Mutating an antibody Fv against a DUF6678 family protein

The target was a DUF6678 family protein from Sphingomonadaceae, possibly a single domain of it. Its site consisted mostly of loops, with some strand and a little helix near the N-terminus. Every structure here, and every gain, loss or tie, was calculated rather than measured.

Target sequence: MVDLNNELEKARRAVRRDYAGSLMSSTKWRETLTILGAMEPTIRRVAVKFVDANAPQQMQLPWLSTPHDFADSLEVGPFPLLSIEWMEIPSLVRFPRPNNVPAEDYIQDVTAIRAALERLGKKLPLENTPTGLKIMGHIAAYNQPTDN

Starting Fv: VH: EVQLQQSGPELVQPGASVKISCKTSGYTFSINVIHWVKQSHGKSLEWIGGISPRSGRTSYKQSFKDKATLTVDKSSSTAYMELNSLTSEDSAVYYCATKNGQYWGQGTLVTVSA VL: DILLTQSPAILSVSPGERVSFSCRASQSIYSYLHWFQQRINGSPRLLIEYATKLASGIPSRFSGSGSGTDFTLTINSVESEDIADYYCQQRYNLPFTFGSGTKLEIK

Computed backbone of the complex, before any changes:
């Protein structure tokens, strides 16, 4: 568990440094992921932008884990819920296949997903985008785009 | 020190199954996803799938979905890959590896005799 | 599946020379690209993670650059122990995929 505590502290520092405020608590994220994980048809892909990353990561829907403030994933392993800057559920997922096999197109019904999330009765920071439904974790601070 | 020790080489007949083990030590088994990789003779590496030791959840490349089965035994810190219905196309070295490929097993040679 | 194209298939250089390995992705993978070395009869060894980060225990003569679709691994001054095959891997999206590799030979 020591390594997980380090990841949590790293995420807390990044949030304090780079963001103006939080829109999602761990409780809201846990409720959100529980609903998303129970959806039919299954949500097969999301994009997650982490607070200290330069770009979103494509992944399968994360699942709730221990410690309580963590989700788990196959792509990046466990991560703190507060490290989610935003998550987007794309309305169309294309699974390309090799050797001239046609791509598999998978529809994720973002209208139905939004409705399911709204049934929580809480104001969630949801944003429709041209490509899907976005859930905002933090409010970006004004920053210059490049630092090294 | 982190170590991934795989089971020894296998010589099998077509149609058989094999189960390759990957025993881990020197790190917390329950945190790190274990990935499996195939390398056919003289060819590139091919990702087979991964397994989360904590949850047992798996993901497979589509071409291996009906070929490989990934499991874990937390009590022995061991991951397993079973390959079924073996053909000569399955002859390869198989590796287990941790997240991002930081640590690799030594490889297990599987030879399917014609 | 995201295709990674490595070129050339074989690099042949003299000791002390600078050498660069190319990896090109079929779509943007941002910086989610890793480089591996595999010596004869050896397991793959992580050299560079996230396109530019030198892995623990790797000599500083190795470096990585690039983002998006075009990536480069560089050995600043080649040594005889660097005789190996070199692979790129993307971990941006499942399934994870590897390039076909580049063999480094020393003249």
């Amino acid at each position: 568990m020591v390594d997980l505590n380090n990841e949590l502290e790293k995420a807390r520092r990044a949030v304090r440094r780079d963001y103006a405020g939080s829109l999602m608590s761990s409780t809201k994220w846990r409720e959100t992921l529980t609903i998303l994980g129970a959806m039919e048809p299954t949500i097969r892909r999301v994009a997650v932008k982490f607070v200290d990353a330069n770009a979103p990561q494509q992944m399968q829907l994360p699942w709730l884990s221990t410690p309580h403030d963590f989700a788990d994933s196959l792509e990046v392993g466990p991560f703190p819920l507060l490290s989610i800057e935003w998550m987007e559920i794309p309305s169309l997922v294309r699974f390309p296949r090799p050797n001239n096999v046609p791509a598999e197109d998978y529809i994720q019904d973002v209208t139905a997903i939004r409705a399911a999330l709204e049934r929580l009765g809480k104001k969630l920071p949801l944003e429709n985008t041209p490509t899907g439904l976005k859930i905002m974790g933090h409010i970006a601070a004004y920053n210059q785009p490049t630092d090294n | 020190e982190v170590q991934l020790q795989q089971s020894g080489p296998e010589l099998v007949q077509p149609g058989a199954s094999v189960k390759i083990s990957c025993k881990t030590s020197g790190y917390t088994f329950s945190i790190n996803v274990i990935h499996w990789v195939k390398q056919s003779h003289g060819k590139s590496l091919e990702w087979i799938g991964g397994i989360s030791p904590r949850s047992g959840r798996t993901s497979y490349k589509q071409s291996f979905k009906d070929k490989a089965t990934l499991t874990v035994d937390k009590s022995s810190s061991t991951a397993y890959m079973e390959l079924n219905s073996l053909t000569s196309e399955d002859s390869a070295v198989y590796y287990c590896a941790t997240k991002n490929g930081q640590y690799w097993g030594q490889g297990t040679l599987v030879t399917v005799s014609a | 599946d995201i295709l990674l194209t490595q070129s050339p298939a074989i690099l042949s250089v003299s000791p002390g020379e600078r050498v660069s390995f190319s990896c090109r992705a079929s779509q943007s993978i941002y910086s989610y690209l890793h480089w591996f070395q595999q010596r004869i009869n050896g397991s793959p060894r992580l050299l560079i993670e996230y396109a530019t980060k030198l892995a623990s225990g790797i000599p500083s003569r190795f470096s990585g650059s690039g983002s998006g679709t075009d990536f480069t691994l560089t050995i600043n001054s080649v040594e005889s122990e660097d005789i190996a095959d070199y692979y790129c891997q993307q971990r941006y999206n499942l399934p994870f995929t590897f390039g076909s590799g580049t063999k480094l030979e020393i003249k």

Binder residues carry H: for heavy chain or L: for light chain, numbered sequentially along each; target residues have no prefix. Initially, the heavy chain met Leu4, Gln60, Trp63, Thr66, Asp72 and Leu74, while the light chain lay along Ala55 to Gln58 and reached Gln60 and Glu75. Each step was compared with the parent, the best design up to then.

The first step, H:K99R in CDR-H3, left predicted affinity essentially unchanged. Lysine had only grazed Val76, whereas arginine hydrogen-bonded to its backbone and packed against Val76 and Gly77. H:Tyr27 also reached Met1, but L:Tyr92 lost its backbone bond with Gln58, perhaps cancelling the gains. The parent was kept.

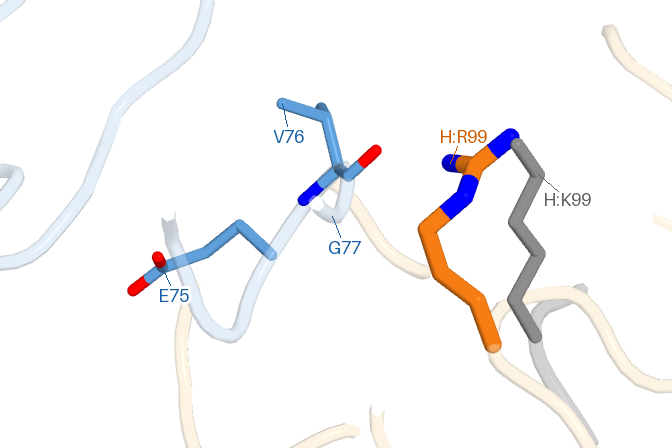
H:K99R beside Glu75, Val76 and Gly77, with the old side chain gray, the new one orange and target residues blue. Throughout, dashed lines are the polar contacts of just the one model drawn; a bond that most other predictions lack is treated as absent in the text.

L:Y92H in CDR-L3 was predicted to impair binding severely. The tyrosine had packed on Gln58 and hydrogen-bonded to both Gln57 and Gln58. With the smaller, more polar histidine, no reliable pose emerged, so its contacts could not be assessed.

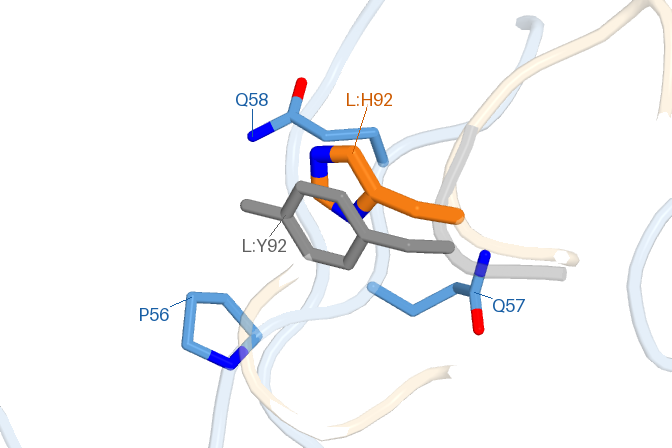
L:Y92H near Pro56, Gln57 and Gln58.

Combining H:S52G in CDR-H2 with L:R91K in CDR-L3 sharply decreased predicted affinity. H:Ser52 had packed on Trp63 and hydrogen-bonded to Asp72, and L:Arg91 had bonded to Gln57 through its backbone. Glycine lacks serine's hydroxyl, a possible cost, but the complex could not be modelled confidently and neither mutation could be singled out.

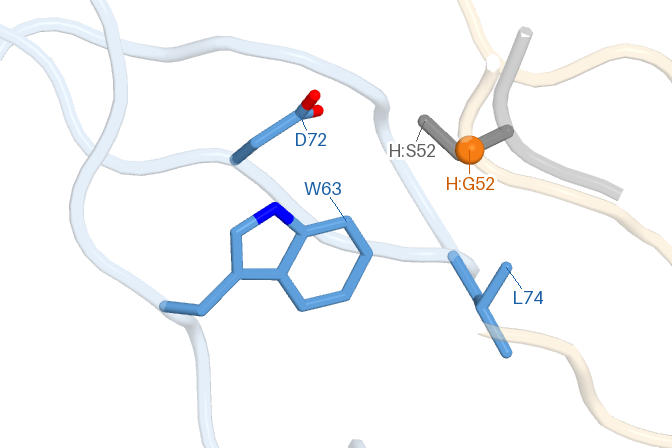
H:S52G with Trp63, Asp72 and Leu74.

L:R91G was predicted to stabilize the complex greatly, and it entered the parent. Glycine kept the bond to Gln57, which required only backbone. H:Lys99 now packed on Val76, although L:Leu94 left Gln60. Removing a long side chain with no steady contact of its own may have let the loops settle more comfortably.

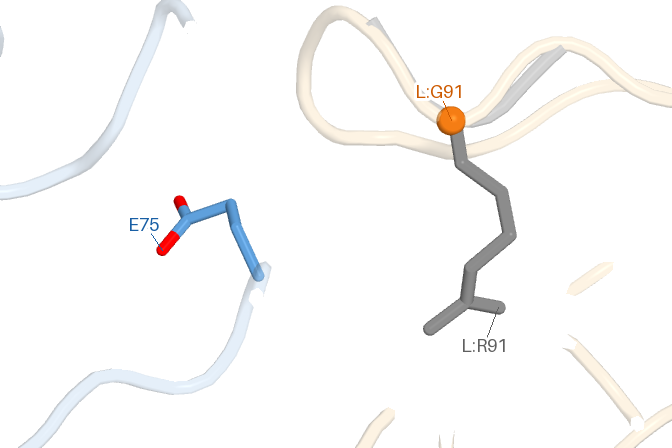
L:R91G near Glu75.

Next, H:I31T in CDR-H1 and H:R54Y in CDR-H2 together gave what was expected to be a weaker binder. Isoleucine had packed on Val2 and Leu4; threonine kept Leu4 and traded Val2 for packing and a hydrogen bond with Asp3. Where arginine had been only loosely engaged, tyrosine packed on Met1, Ser65, Thr66 and Asp72 and bonded to the Thr66 backbone. These additions evidently did not suffice, and L:Leu94 lost a backbone bond to Arg45.

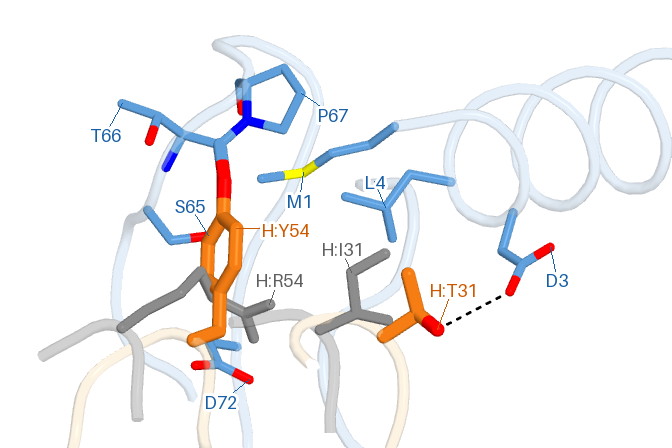
H:I31T and H:R54Y among Met1, Asp3, Leu4, Ser65, Thr66, Pro67 and Asp72.

L:Y92H, now in the parent containing L:Gly91, caused a large decrease in predicted affinity. Histidine retained the backbone bond to Gln57 and packing on Gln58, but lost tyrosine's hydrogen bond to Gln58. The shorter side chain probably matched this glutamine less well.

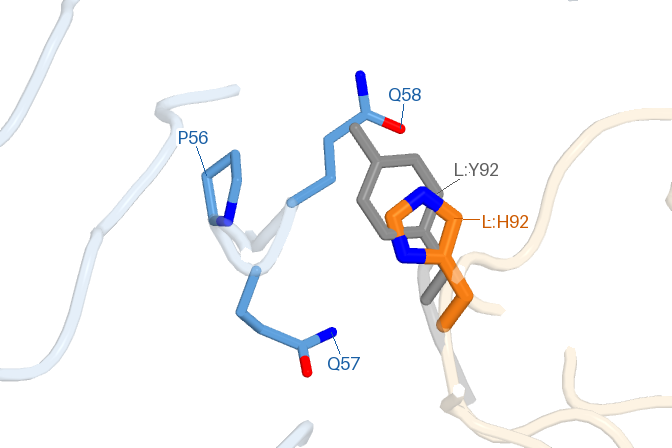
L:Y92H alongside Pro56, Gln57 and Gln58.

L:F96V in CDR-L3 was predicted to destabilize the complex strongly. Phenylalanine had just brushed Glu75, and valine made no lasting target contact. L:Asn93 and L:Leu94 both lost hydrogen bonds to Arg45, suggesting that the ring helped hold the loop in position.

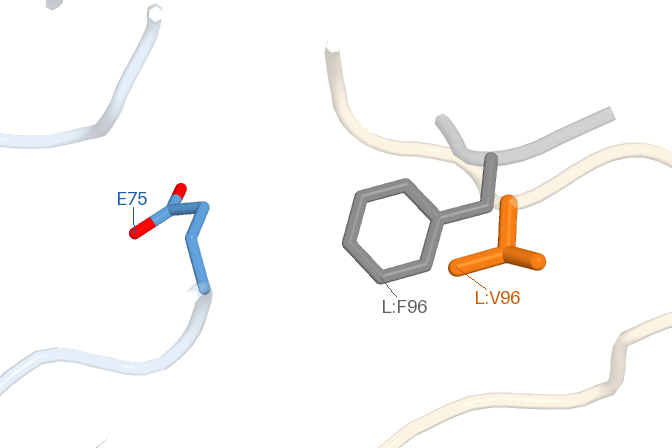
L:F96V near Glu75.

With H:S55T in CDR-H2 and L:Y32R in CDR-L1, the Fv was expected to be a much weaker binder. H:Ser55 had scarcely met Trp63, but L:Tyr32 had covered Ala55, Pro56 and Gln57 and bonded to the Ala55 backbone. Losing that broad ring seemed the likelier cause, though the mutations came together and yielded no dependable pose.

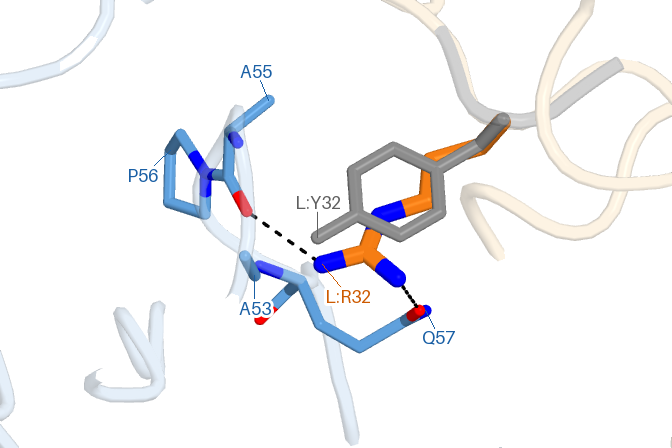
L:Y32R beside Ala53, Ala55, Pro56 and Gln57.

H:I31D increased predicted affinity and was carried forward. Aspartate still packed on Leu4, gave up isoleucine's contact with Val2 and sat close to Asp3, where like charges would normally repel. H:Val33 gained packing on Gly77, but the contacts did not clearly explain the improvement.

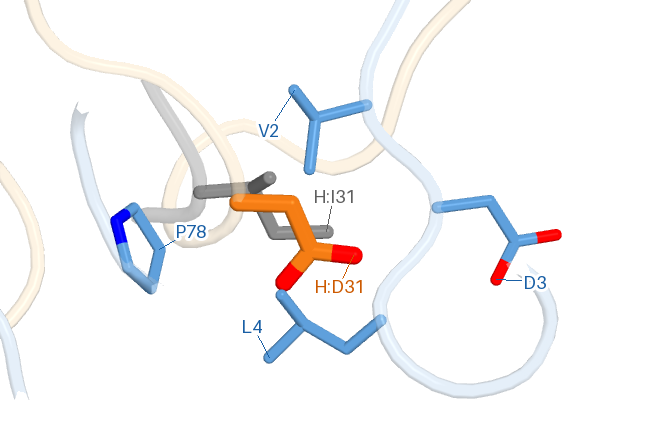
H:I31D with Val2, Asp3, Leu4 and Pro78.

For H:I51R in CDR-H2, predicted affinity decreased steeply. Both side chains made only glancing contact with Leu74. H:Ser55 took over packing on Trp63 from H:Ser52, and H:Val33 left Gly77. This isoleucine usually faces into the antibody domain, so a long, charged replacement may have disturbed the loop's support.

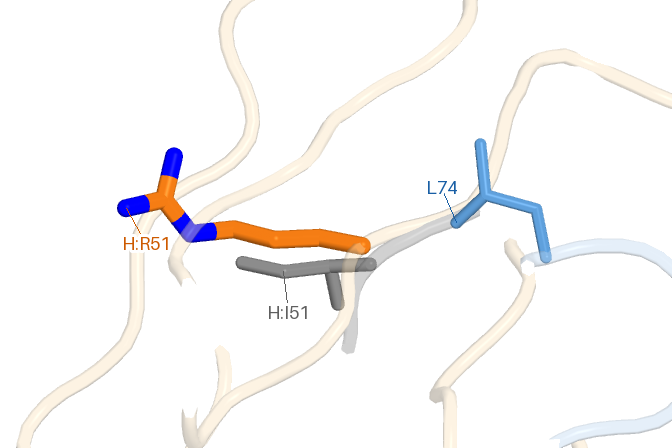
H:I51R near Leu74.

L:F96Y was predicted to impair binding. Phenylalanine packed on Glu75 in this parent, whereas tyrosine hardly reached it. H:Val33 lost Gly77, and H:Lys99 lost its bond to the Val76 backbone. Taken with the valine result, this suggested a snug space suited to a ring without an added hydroxyl.

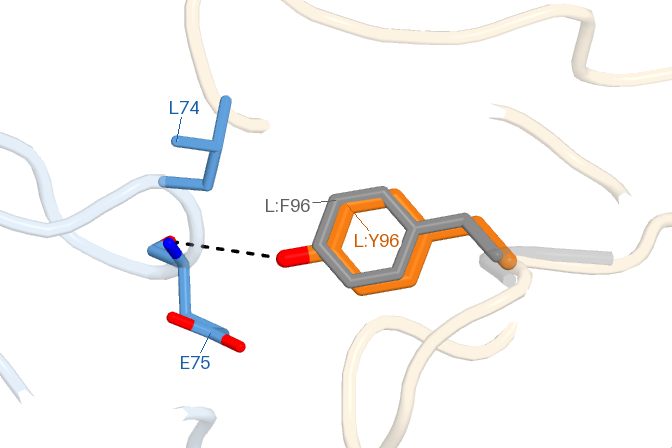
L:F96Y beside Leu74 and Glu75.

H:R57V in CDR-H2 was predicted to destabilize the complex. Both residues packed on Trp63, though H:Val33 again lost Gly77. Arginine's long, cationic side chain may suit the face of a tryptophan ring better than a short, branched one does.

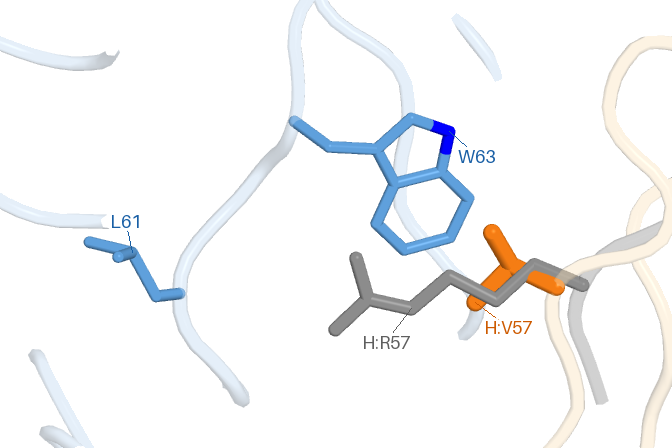
H:R57V with Leu61 and Trp63.

The pair H:D31T and L:G91R was expected to make a far weaker binder. Aspartate had packed on Leu4 and glycine had bonded to Gln57; the double mutant had no trustworthy pose. A penalty for restoring arginine would agree with the earlier glycine result, but threonine's share was unknown.

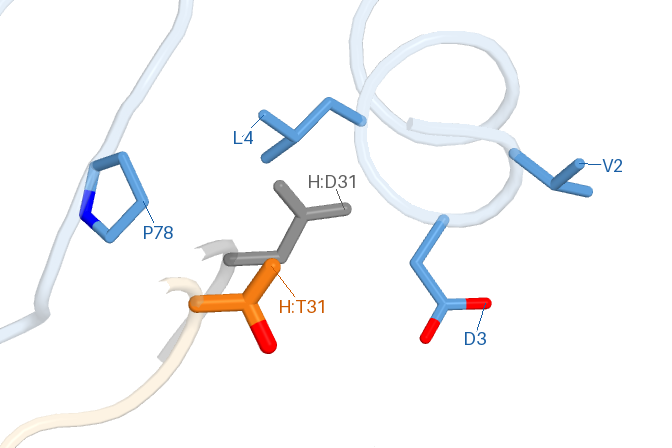
H:D31T among Val2, Asp3, Leu4 and Pro78.

L:S31D in CDR-L1 with L:N93S in CDR-L3 was predicted to improve binding, and both joined the parent. L:Ser31 had made no steady contact, whereas aspartate hydrogen-bonded to Asn54. At L:93, serine kept the packing on Gln58 and exchanged asparagine's bond to Arg45 for one to Gln58. Both short polar side chains suited the target's amides, and either could have supplied the gain.

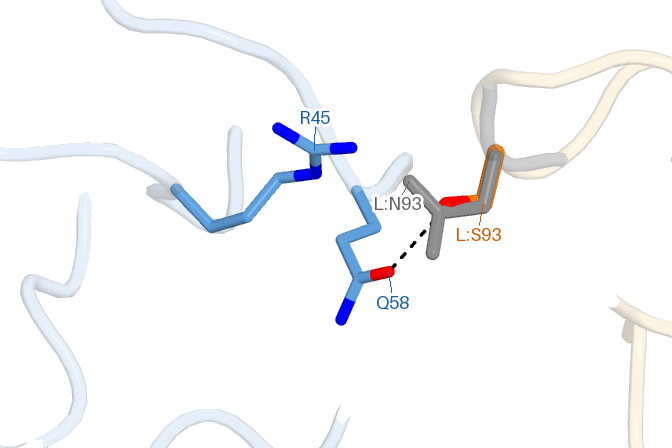
L:N93S near Arg45 and Gln58.

When H:R54Y was paired with L:Y92H, predicted affinity decreased markedly. H:Tyr54 kept packing and a hydrogen bond with Thr66 but lacked arginine's bond to its backbone. L:His92 lost packing on Gln57 and the backbone bond with Gln58. H:Ser59 gained Leu74, while L:Ser93 and L:Leu94 lost their bonds to Gln58 and Arg45. Histidine alone had been very costly in the earlier predictions, so the role of H:R54Y remained uncertain.

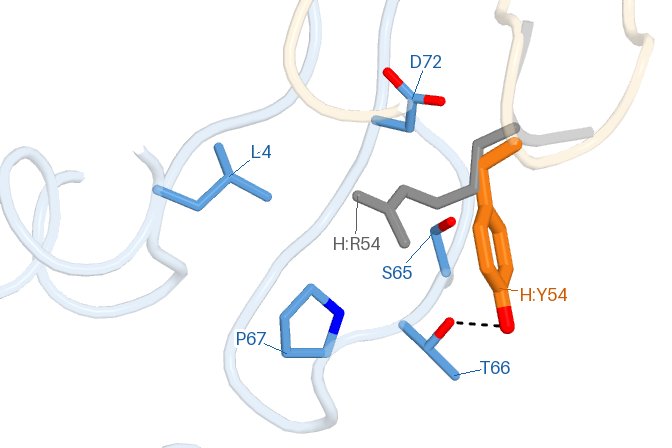
H:R54Y with Leu4, Ser65, Thr66, Pro67 and Asp72.

The best design overall carried H:I31D, L:S31D, L:R91G and L:N93S. It had a confidently modelled interface and was expected to be a much stronger binder than the starting Fv.

Final Fv: VH: EVQLQQSGPELVQPGASVKISCKTSGYTFSDNVIHWVKQSHGKSLEWIGGISPRSGRTSYKQSFKDKATLTVDKSSSTAYMELNSLTSEDSAVYYCATKNGQYWGQGTLVTVSA VL: DILLTQSPAILSVSPGERVSFSCRASQSIYDYLHWFQQRINGSPRLLIEYATKLASGIPSRFSGSGSGTDFTLTINSVESEDIADYYCQQGYSLPFTFGSGTKLEIK

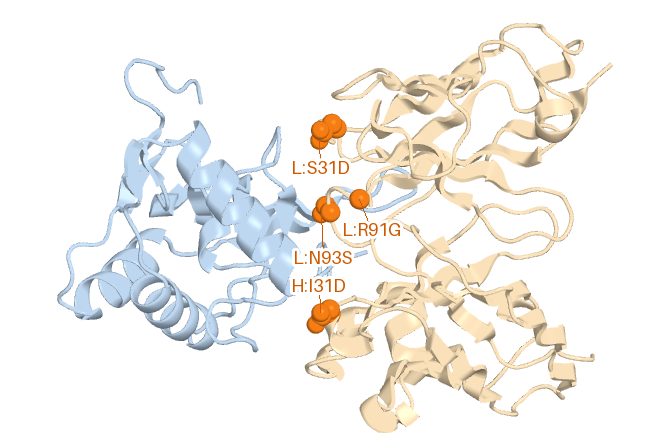
The whole final complex, with the target pale blue, the binder pale orange and side chains differing from the start as orange spheres.

The predictions favored a light chain fitted closely along Asn54 to Gln58, with glycine at L:91, tyrosine at L:92 and, as a pair, the short polar residues L:Asp31 and L:Ser93. L:Tyr32 covered the same stretch, though it was never changed alone. Near Glu75, they favored phenylalanine at L:96.

On the heavy chain, they favored arginine at H:57 against Trp63, isoleucine at H:51 and aspartate at H:31 beside Leu4. The best model also used H:Ser52 for Asp72, H:Arg54 for Thr66 and H:Lys99 for Val76, where arginine did about as well, and gathered several heavy-chain residues around Met1. The choices to avoid, by these predictions, were arginine at L:91 or H:51, histidine at L:92, valine or tyrosine at L:96, and valine at H:57.